# Side-chain replacements in an antibody Fv against a Paenibacillus DUF2508 protein

A tryptophan, set in a helical surface alongside leucines, a tyrosine and several charged side chains, was the most distinctive residue of the site studied here. The target was a DUF2508 domain-containing protein from Paenibacillus, possibly one domain of it, and the binder was an antibody Fv, numbered sequentially along each chain. All structures and binding changes came from a prediction model's assessment of each variant, and none was measured.

Target sequence: MEYKRELYAEVVNALKEWERARIAFQEAVGHDEVDVAIYTLEAAERRYQIQLKAAKQAQVDWDAFRNGSYFGESS

Starting design: VH: EVQLVESGGGLVQPGGSLRLSCAASGFTSDNDVMHWVRQAPGKGLEWVASIHMEVGVTYYADSVKGRFTISADTSKNTAYLQMNSLRAEDTAVYYCARSILTSRNYYTFTYWGQGTLVTVSS VL: DIQMTQSPSSLSASVGDRVTITCRASQSIGSALAWYQQKPGKAPKLLIYSASSLQSGVPSRFSGSRSGTDFTLTISSLQPEDFATYYCQQYLYPPLTFGQGTKVEIK

This is the structural model for those sequences.
Amino acid sequence: MEYKRELYAEVVNALKEWERARIAFQEAVGHDEVDVAIYTLEAAERRYQIQLKAAKQAQVDWDAFRNGSYFGESS
Amino acid sequence: EVQLVESGGGLVQPGGSLRLSCAASGFTSDNDVMHWVRQAPGKGLEWVASIHMEVGVTYYADSVKGRFTISADTSKNTAYLQMNSLRAEDTAVYYCARSILTSRNYYTFTYWGQGTLVTVSS
Amino acid sequence: DIQMTQSPSSLSASVGDRVTITCRASQSIGSALAWYQQKPGKAPKLLIYSASSLQSGVPSRFSGSRSGTDFTLTISSLQPEDFATYYCQQYLYPPLTFGQGTKVEIK
């Protein structure tokens, strides 16, 4: 279903943004830059948790989407 | 009610392989990340690997990168740890642990299994 | 990697004592710190998350605090069941790292 596919994609995107925030934290220099990076990292984690909860509530087929089986046939 | 059960531990020679399983039960659909944490005899805790069960993204400790593979089967609510090229220093009790998403930004080891012993010796 | 330096490595105390264990992060982790208790032959148990929040079912004699990158676990009045090893753990991002542990022994 296209709605479920979009929810899965939003979870993956939120996780990628969390990973980018981690990289930014590892590269941060100075007290203020580190402080901003920590807040950014925590916000990205929370967004991922929110998106994941929405996808779980919609009963996304994780095994099919993760493996590409569900969308491999239609895309 | 909530349980994590590890299996697959045992005695193996150096260079050998072993596959651990962690079956979860009693969880609702709010679980996301499964972890493996090990403890060598008389030593402290060492994180080994994590998997975001749903999306399949993985992280590894440097000590196991390239040798261990974590994987998941969400339909069975089970995580696996494939351990290849085992070394004596991999001897440990292996715990699986699970993070639970809360209303807050926490990512902790909320639930633990009872552990499975892996012994790597000649 | 974020290193967690825990001290002391061991301590001896009597029932009723106030016990303090410290943990220092090698860089800022905000409040993303947890404390665990482990008894011999058992899996660890989560006590404190978010530096100072008490996990459900954990006695109120346990408390946590943060000052910058320094974190403290306090047991206000040690009980016989509190003789165990305690670990801190940062959970800001992988690699997830533990302190070396603090063994609390009966005096």

That tryptophan, target W18, lay against heavy-chain H52 in the starting design, as did target L15 and Y48. The heavy-chain CDR-H1 backbone hydrogen-bonded to target K56, while light-chain L92 and Y93 covered target F25. The starting design served as the first running best.

## Heavy-chain S103D/N105S/Y106R and light-chain I29V

The complex between the target and the heavy-chain S103D/N105S/Y106R, light-chain I29V mutant was predicted to bind far less tightly than the running best. Heavy-chain N105 and Y106 had only grazed target E45, and the other two positions had little or no contact. The mutant could not be placed reliably, so the contacts left the loss unexplained.

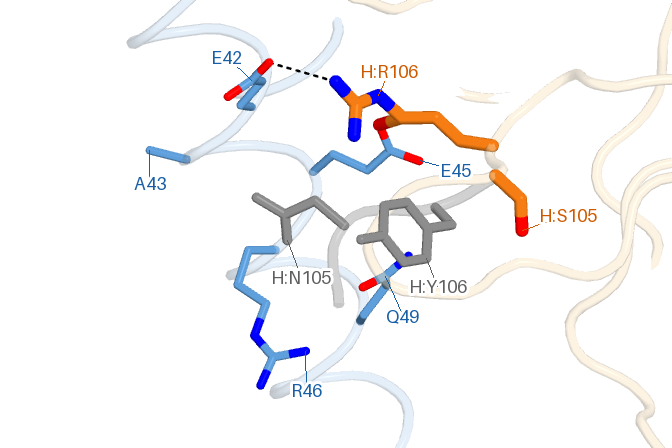
Heavy-chain Y106R and N105S near target E42, E45, R46 and Q49, with old side chains in gray, new ones in orange and target residues in blue. Dashes in these pictures mark polar contacts in a single prediction; the text follows the consensus of the predictions, so the two can differ.

## Heavy-chain Y59F and light-chain S31N

With heavy-chain Y59F and light-chain S31N, predicted binding fell far short of the running best. Heavy-chain Y59 had hydrogen-bonded to target E19 and rested on R22, whereas light-chain S31 merely brushed target E42. Phenylalanine lacks the hydroxyl needed for that bond, a plausible cause, although no dependable pose emerged to confirm it.

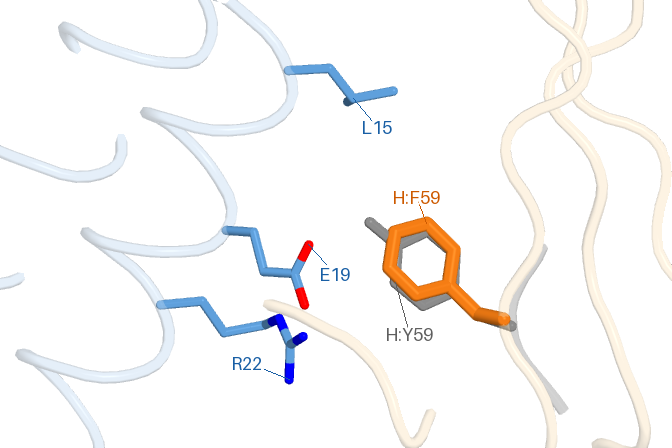
Heavy-chain Y59F beside target L15, E19 and R22.

## Heavy-chain D30E/V55F and light-chain S28Y/P94Y

Heavy-chain D30E/V55F and light-chain S28Y/P94Y, when placed in the running best, shifted predicted binding unfavorably. Heavy-chain V55 had fitted against target V11 and L15, and heavy-chain D30 had bonded to target K56 through its backbone. The new aromatic rings may have crowded the interface, but the mutant's placement was too uncertain to tell.

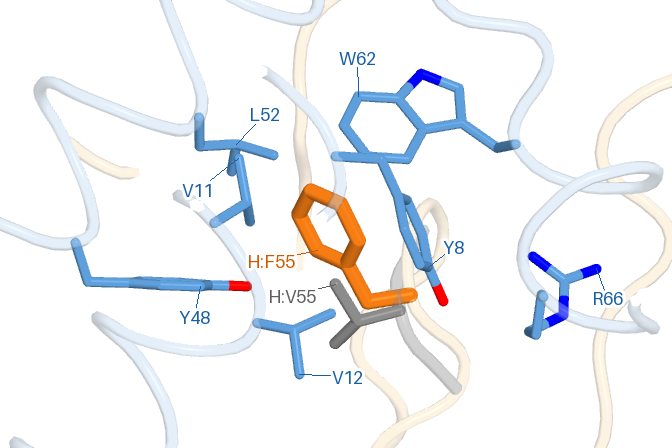
Heavy-chain V55F, laid onto the earlier design's pose, among target Y8, V11, V12 and W62.

## Heavy-chain E54L and light-chain Y93I

Following heavy-chain E54L and light-chain Y93I, the complex showed essentially unchanged predicted binding. The heavy-chain leucine gave up the salt bridge to target K56 but kept the packing on W62 and the backbone bond to R66. The light-chain isoleucine retained target R22 while losing F25 and Q26. The salt bridge thus appeared dispensable, though the running best remained the starting design.

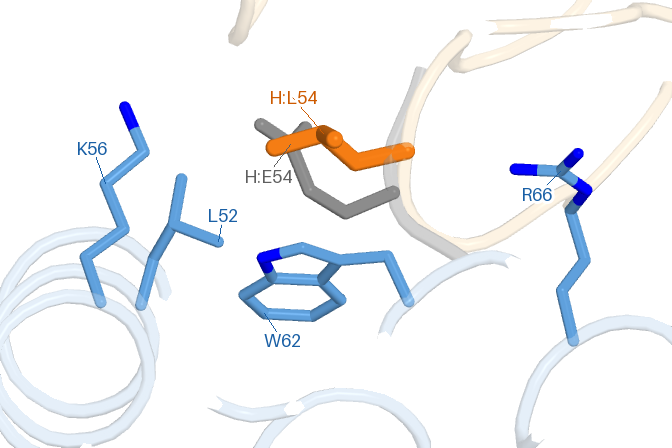
Heavy-chain E54L with target L52, K56, W62 and R66.

## Heavy-chain N31D/M53I/V57P and light-chain Y93I

With heavy-chain N31D/M53I/V57P and light-chain Y93I, the binder was predicted to hold the target more firmly, and this mutant became the running best. Heavy-chain D31 kept the backbone bond to target K56, and heavy-chain P57 stayed on target L15, but heavy-chain I53 lost the backbone bond to target R66. Light-chain I93 now matched the tyrosine's reach across target R22, F25 and Q26.

Elsewhere, heavy-chain E54 exchanged its salt bridge for a hydrogen bond to target W62, and heavy-chain Y107 gained one to target R22. Proline may have stiffened CDR-H2 usefully, but no replacement could be credited alone.

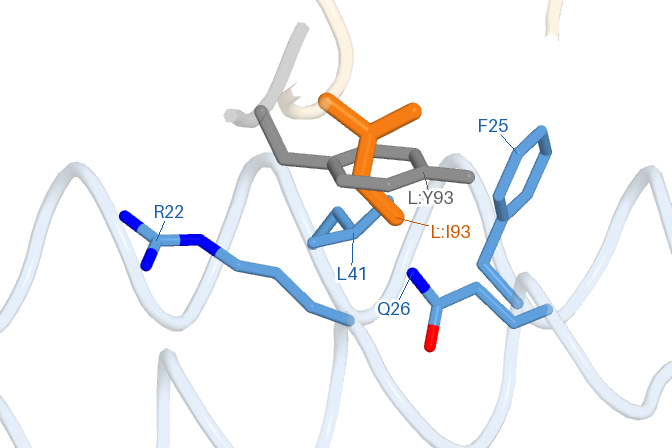
Light-chain Y93I against target R22, F25, Q26 and L41.

## Heavy-chain E54L/T102Q/S103T

The complex with the heavy-chain E54L/T102Q/S103T mutant was predicted to bind more tightly than the running best, and these replacements were carried forward. Heavy-chain L54 again lay on target W62 and bonded to R66 through its backbone. Heavy-chain positions 102 and 103 both lost backbone bonds to target Q49. Leucine suits an indole face and avoids burying a charge, but it had brought no gain in its earlier combination, and the contacts did not account for this one.

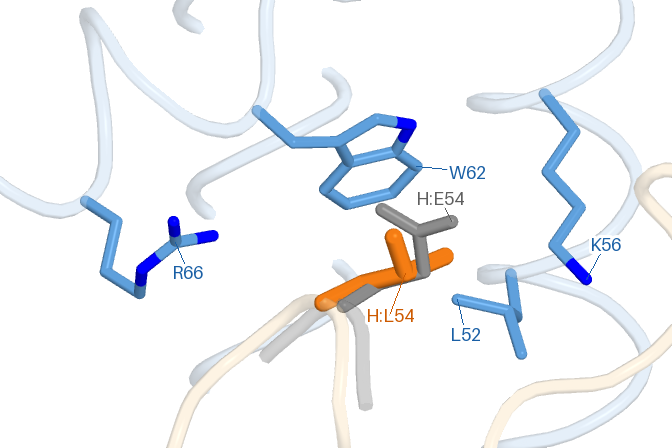
Heavy-chain E54L near target L52, K56, W62 and R66.

## Heavy-chain L101Q/Y106M and light-chain I29R/L92M

The heavy-chain L101Q/Y106M, light-chain I29R/L92M mutant underperformed the running best in predicted binding. Heavy-chain Q101 left target Q49, and heavy-chain M106 no longer packed against target E45 or L52 as the tyrosine had. Light-chain M92 kept target L41 but lost F25 and I38, while light-chain R29 remained peripheral. Thinner packing by both chains was a likely explanation.

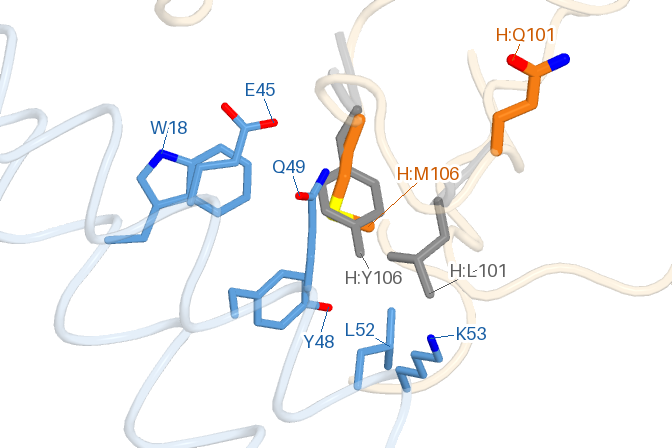
Heavy-chain Y106M and L101Q with target W18, E45, Y48, Q49 and L52.

## Heavy-chain L101F and light-chain P94G

Heavy-chain L101F and light-chain P94G, introduced into the running best, moved predicted binding in an unfavorable direction. The pose shifted, with the heavy-chain phenylalanine lying on target W18 and Y48 where leucine had met Q49. The light-chain glycine lost proline's contact with target R22 and probably loosened CDR-L3. Even a new salt bridge from heavy-chain D30 to target K56 did not compensate.

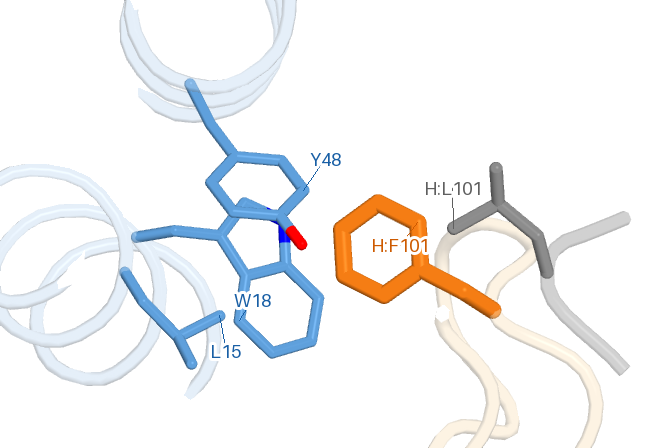
Heavy-chain L101F near target L15, W18 and Y48, with the old binder laid onto the new pose.

## Heavy-chain S29G/D32N/G56N and light-chain G30Y

Following heavy-chain S29G/D32N/G56N and light-chain G30Y, the complex showed severely impaired predicted binding. Heavy-chain D32 had hydrogen-bonded to target Y48 and packed against L52, and asparagine scarcely reached either. Heavy-chain G29 preserved the backbone bond to target K56, while heavy-chain N56 gained packing on target R66 and light-chain Y30 on target I38 and E42. A carboxylate accepts a tyrosine's hydrogen bond better than an amide does, which made D32N a suspect, although replacing the glycines could also have strained their loops.

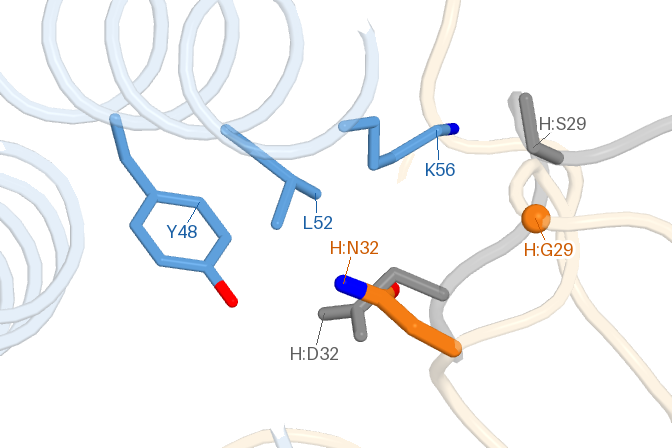
Heavy-chain D32N and S29G with target Y48, L52 and K56.

## Light-chain G30S/L92E

With light-chain G30S/L92E, the binder was predicted to hold the target much less firmly, and no trustworthy pose was found. Light-chain L92 had nestled among target F25, I38 and L41, whereas light-chain G30 only skimmed target I38. Placing a carboxylate on this hydrophobic patch would cost it its hydration, the likelier source of the loss.

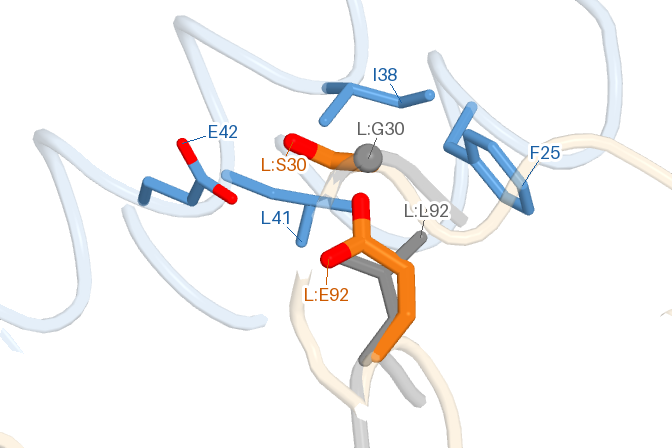
Light-chain L92E and G30S, laid onto the earlier design's pose, near target F25, I38, L41 and E42.

## Heavy-chain I53E/L54Y/Y59G/Y107V

The complex with the heavy-chain I53E/L54Y/Y59G/Y107V mutant was expected to bind less tightly than the running best. Heavy-chain Y54 added packing on target K56, and heavy-chain E53 remained marginal. However, heavy-chain G59 lost the hydrogen bonds to target E19 and R22, and heavy-chain V107 lost contact with target W18 and R22. As with Y59F, removing the hydroxyl at position 59 coincided with a decline.

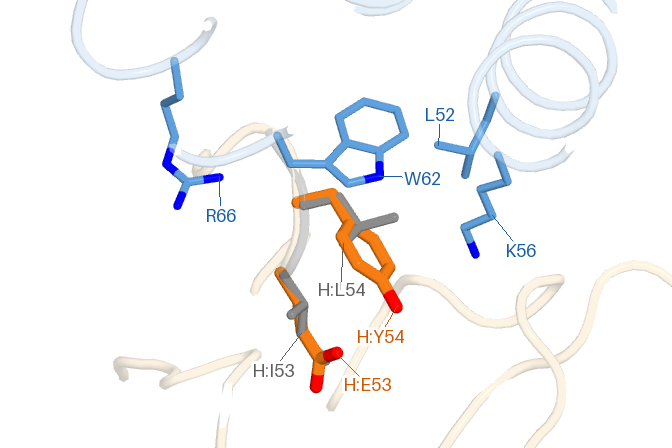
Heavy-chain L54Y and I53E beside target L52, K56, W62 and R66.

## Heavy-chain S29E/D31L/N105I and light-chain P94A

In predicted binding, the heavy-chain S29E/D31L/N105I, light-chain P94A mutant did worse than the running best. Heavy-chain E29 lacked serine's backbone bond to target K56, and heavy-chain L31 and I105 made no stable contact. Light-chain A94, like the earlier glycine, fell away from target R22. These losses, perhaps together with exposed hydrophobic side chains, could have weakened the modelled complex.

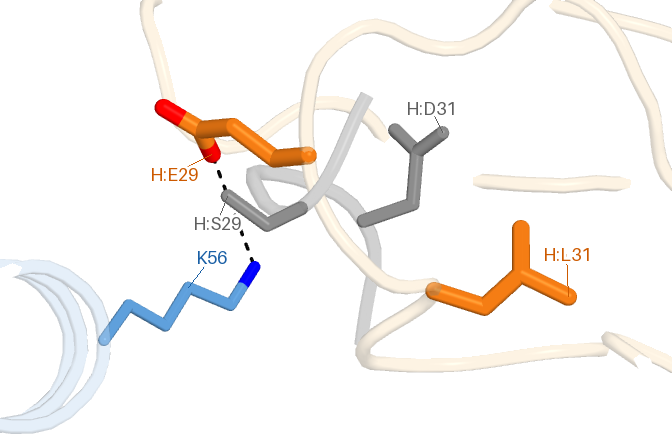
Heavy-chain S29E and D31L near target K56.

## Heavy-chain V33L/H52F and light-chain L33V/Y91L

Heavy-chain V33L/H52F and light-chain L33V/Y91L shifted predicted binding favorably, giving a new running best. Only heavy-chain position 52 touched the target. There histidine had packed against target L15 and Y48 and hydrogen-bonded to the latter, while phenylalanine gave up that bond and added packing on W18. A nonpolar ring suits this hydrophobic cluster, although the other replacements may have helped by reshaping the loops from within. Heavy-chain L101 also regained target L52, and heavy-chain Q102 made a backbone bond to target Q49.

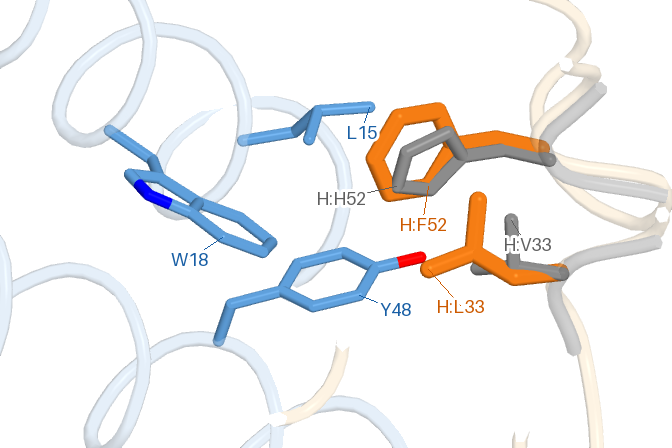
Heavy-chain H52F and V33L with target L15, W18 and Y48.

## Heavy-chain D31E/V55W/Y106R and light-chain S28F

Following heavy-chain D31E/V55W/Y106R and light-chain S28F, predicted binding was greatly impaired. Heavy-chain W55 spread over target Y8, V11, V12, L15 and W62, heavy-chain E31 formed a salt bridge to target K56, and light-chain F28 reached target I38. Heavy-chain R106 paired with target E45 but lost the tyrosine's packing on W18, Y48 and L52, and heavy-chain P57 came off target L15. The added contacts apparently could not offset this disturbance of the hydrophobic center.

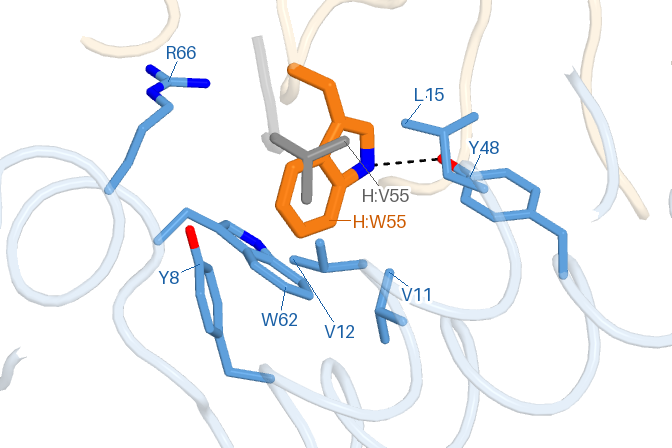
Heavy-chain V55W among target Y8, V11, V12, L15, Y48 and W62.

## Heavy-chain S29E/T110D

With heavy-chain S29E/T110D, the binder was predicted to grip the target more firmly, and this mutant became the running best. Heavy-chain E29 restored a backbone bond to target K56, something it had not done in the earlier combination. Heavy-chain D110 made no steady contact, yet CDR-H3 rearranged: R104 bonded to target Q49 and N105 to the backbone of target E42, while heavy-chain Y106 lost its packing on target W18 and E45. An indirect effect on loop shape was plausible, but the two replacements were not separated.

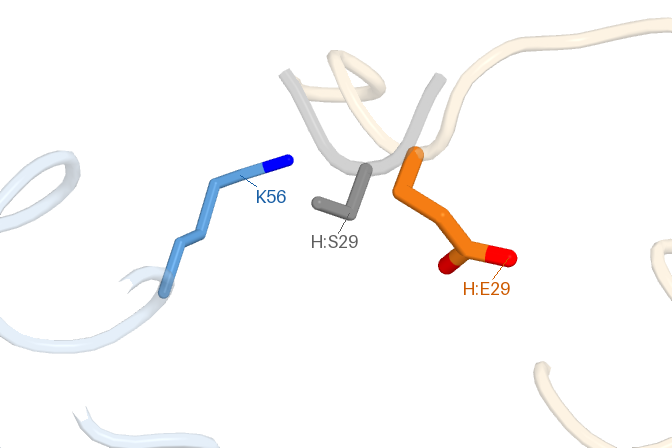
Heavy-chain S29E beside target K56.

## Heavy-chain I53Y/G56L/Y107T and light-chain L92F

The complex with the heavy-chain I53Y/G56L/Y107T, light-chain L92F mutant was predicted to bind far less tightly than the running best. Heavy-chain Y107 had by then come to lie on target Y48 and Q49, with a backbone bond to E45, and threonine kept none of this. Heavy-chain E29 and D31 also lost their bonds to target K56. Heavy-chain Y53 stayed marginal, heavy-chain L56 gained target R66, and light-chain F92 retained target F25 and L41, so the lost tyrosine seemed the most direct explanation.

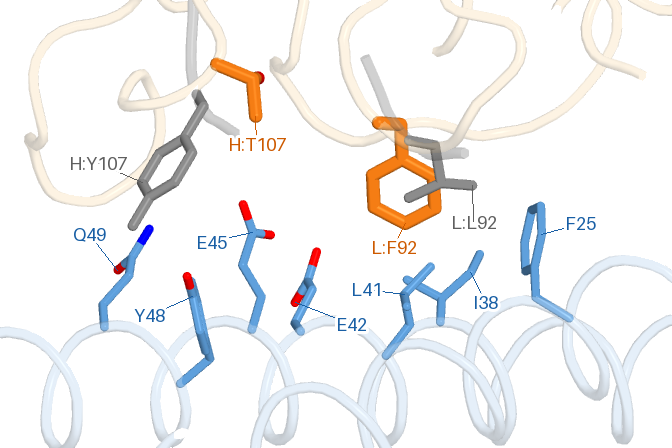
Light-chain L92F and heavy-chain Y107T with target F25, L41, E45, Y48 and Q49.

## Heavy-chain D30V/L54M and light-chain Q27S/P94L

The heavy-chain D30V/L54M, light-chain Q27S/P94L mutant underperformed the running best by a wide margin in predicted binding. Heavy-chain V30 took over a backbone bond to target K56 from heavy-chain E29, and heavy-chain M54 added packing on that lysine. Light-chain S27 was too short to cover target F25, and light-chain L94 stayed at the fringe of target R22. Heavy-chain N105 lost target E42 as heavy-chain Y106 returned to target W18, suggesting that the CDR-H3 rearrangement had been undone.

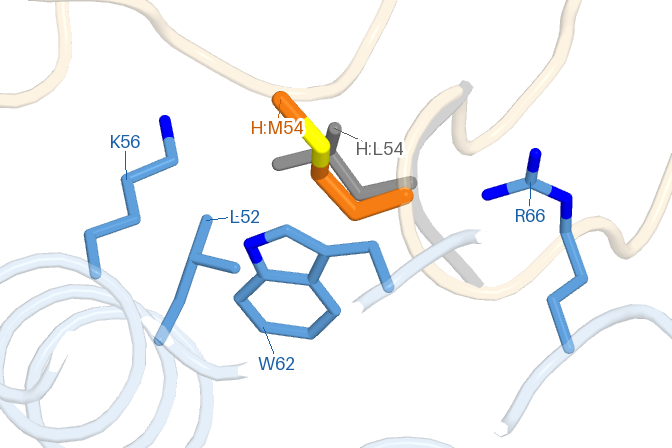
Heavy-chain L54M with target L52, K56, W62 and R66.

## The resulting design and the requirements of the site

The overall best design combined heavy-chain S29E/N31D/V33L/H52F/M53I/E54L/V57P/T102Q/S103T/T110D with light-chain L33V/Y91L/Y93I. It was predicted to bind far better than the starting design, and its interface was modelled with confidence.

Final design: VH: EVQLVESGGGLVQPGGSLRLSCAASGFTEDDDLMHWVRQAPGKGLEWVASIFILVGPTYYADSVKGRFTISADTSKNTAYLQMNSLRAEDTAVYYCARSILQTRNYYTFDYWGQGTLVTVSS VL: DIQMTQSPSSLSASVGDRVTITCRASQSIGSAVAWYQQKPGKAPKLLIYSASSLQSGVPSRFSGSRSGTDFTLTISSLQPEDFATYYCQQLLIPPLTFGQGTKVEIK

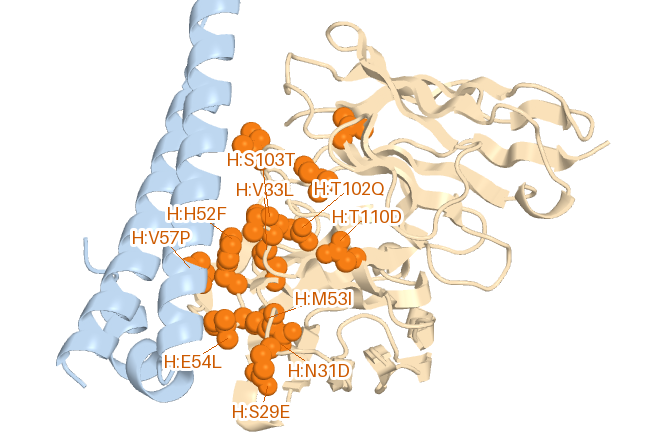
The whole final complex, with the target in pale blue, the binder in pale orange and side chains that differ from the start as orange spheres.

Because replacements were always made in groups, the preferences at single positions remained inferences. The predictions favored nonpolar cover for the target's hydrophobic patches: heavy-chain F52 on target L15, W18 and Y48, heavy-chain P57 on target L15, heavy-chain L54 on target W62 and heavy-chain L101 on target L52. Around target F25 and L41 they favored aliphatic side chains at light-chain 92 and 93, supported by light-chain Q27.

The favored polar anchors were the carboxylate of heavy-chain D32 at target Y48, the hydroxyl of heavy-chain Y59 at target E19, and the CDR-H1 backbone at target K56. Heavy-chain N105, Y106 and Y107 supplied hydrogen bonds and aromatic packing along the target helix from E42 to Q49.

The predictions disfavored mutants with a charge at light-chain 92, a large aromatic at heavy-chain 55, or a replacement of light-chain P94, heavy-chain G56 or heavy-chain Y59, Y106 or Y107. New salt bridges to target K56 or E45 gave no net predicted gain, and keeping the hydrophobic packing and hydrogen-bond anchors intact appeared to matter more.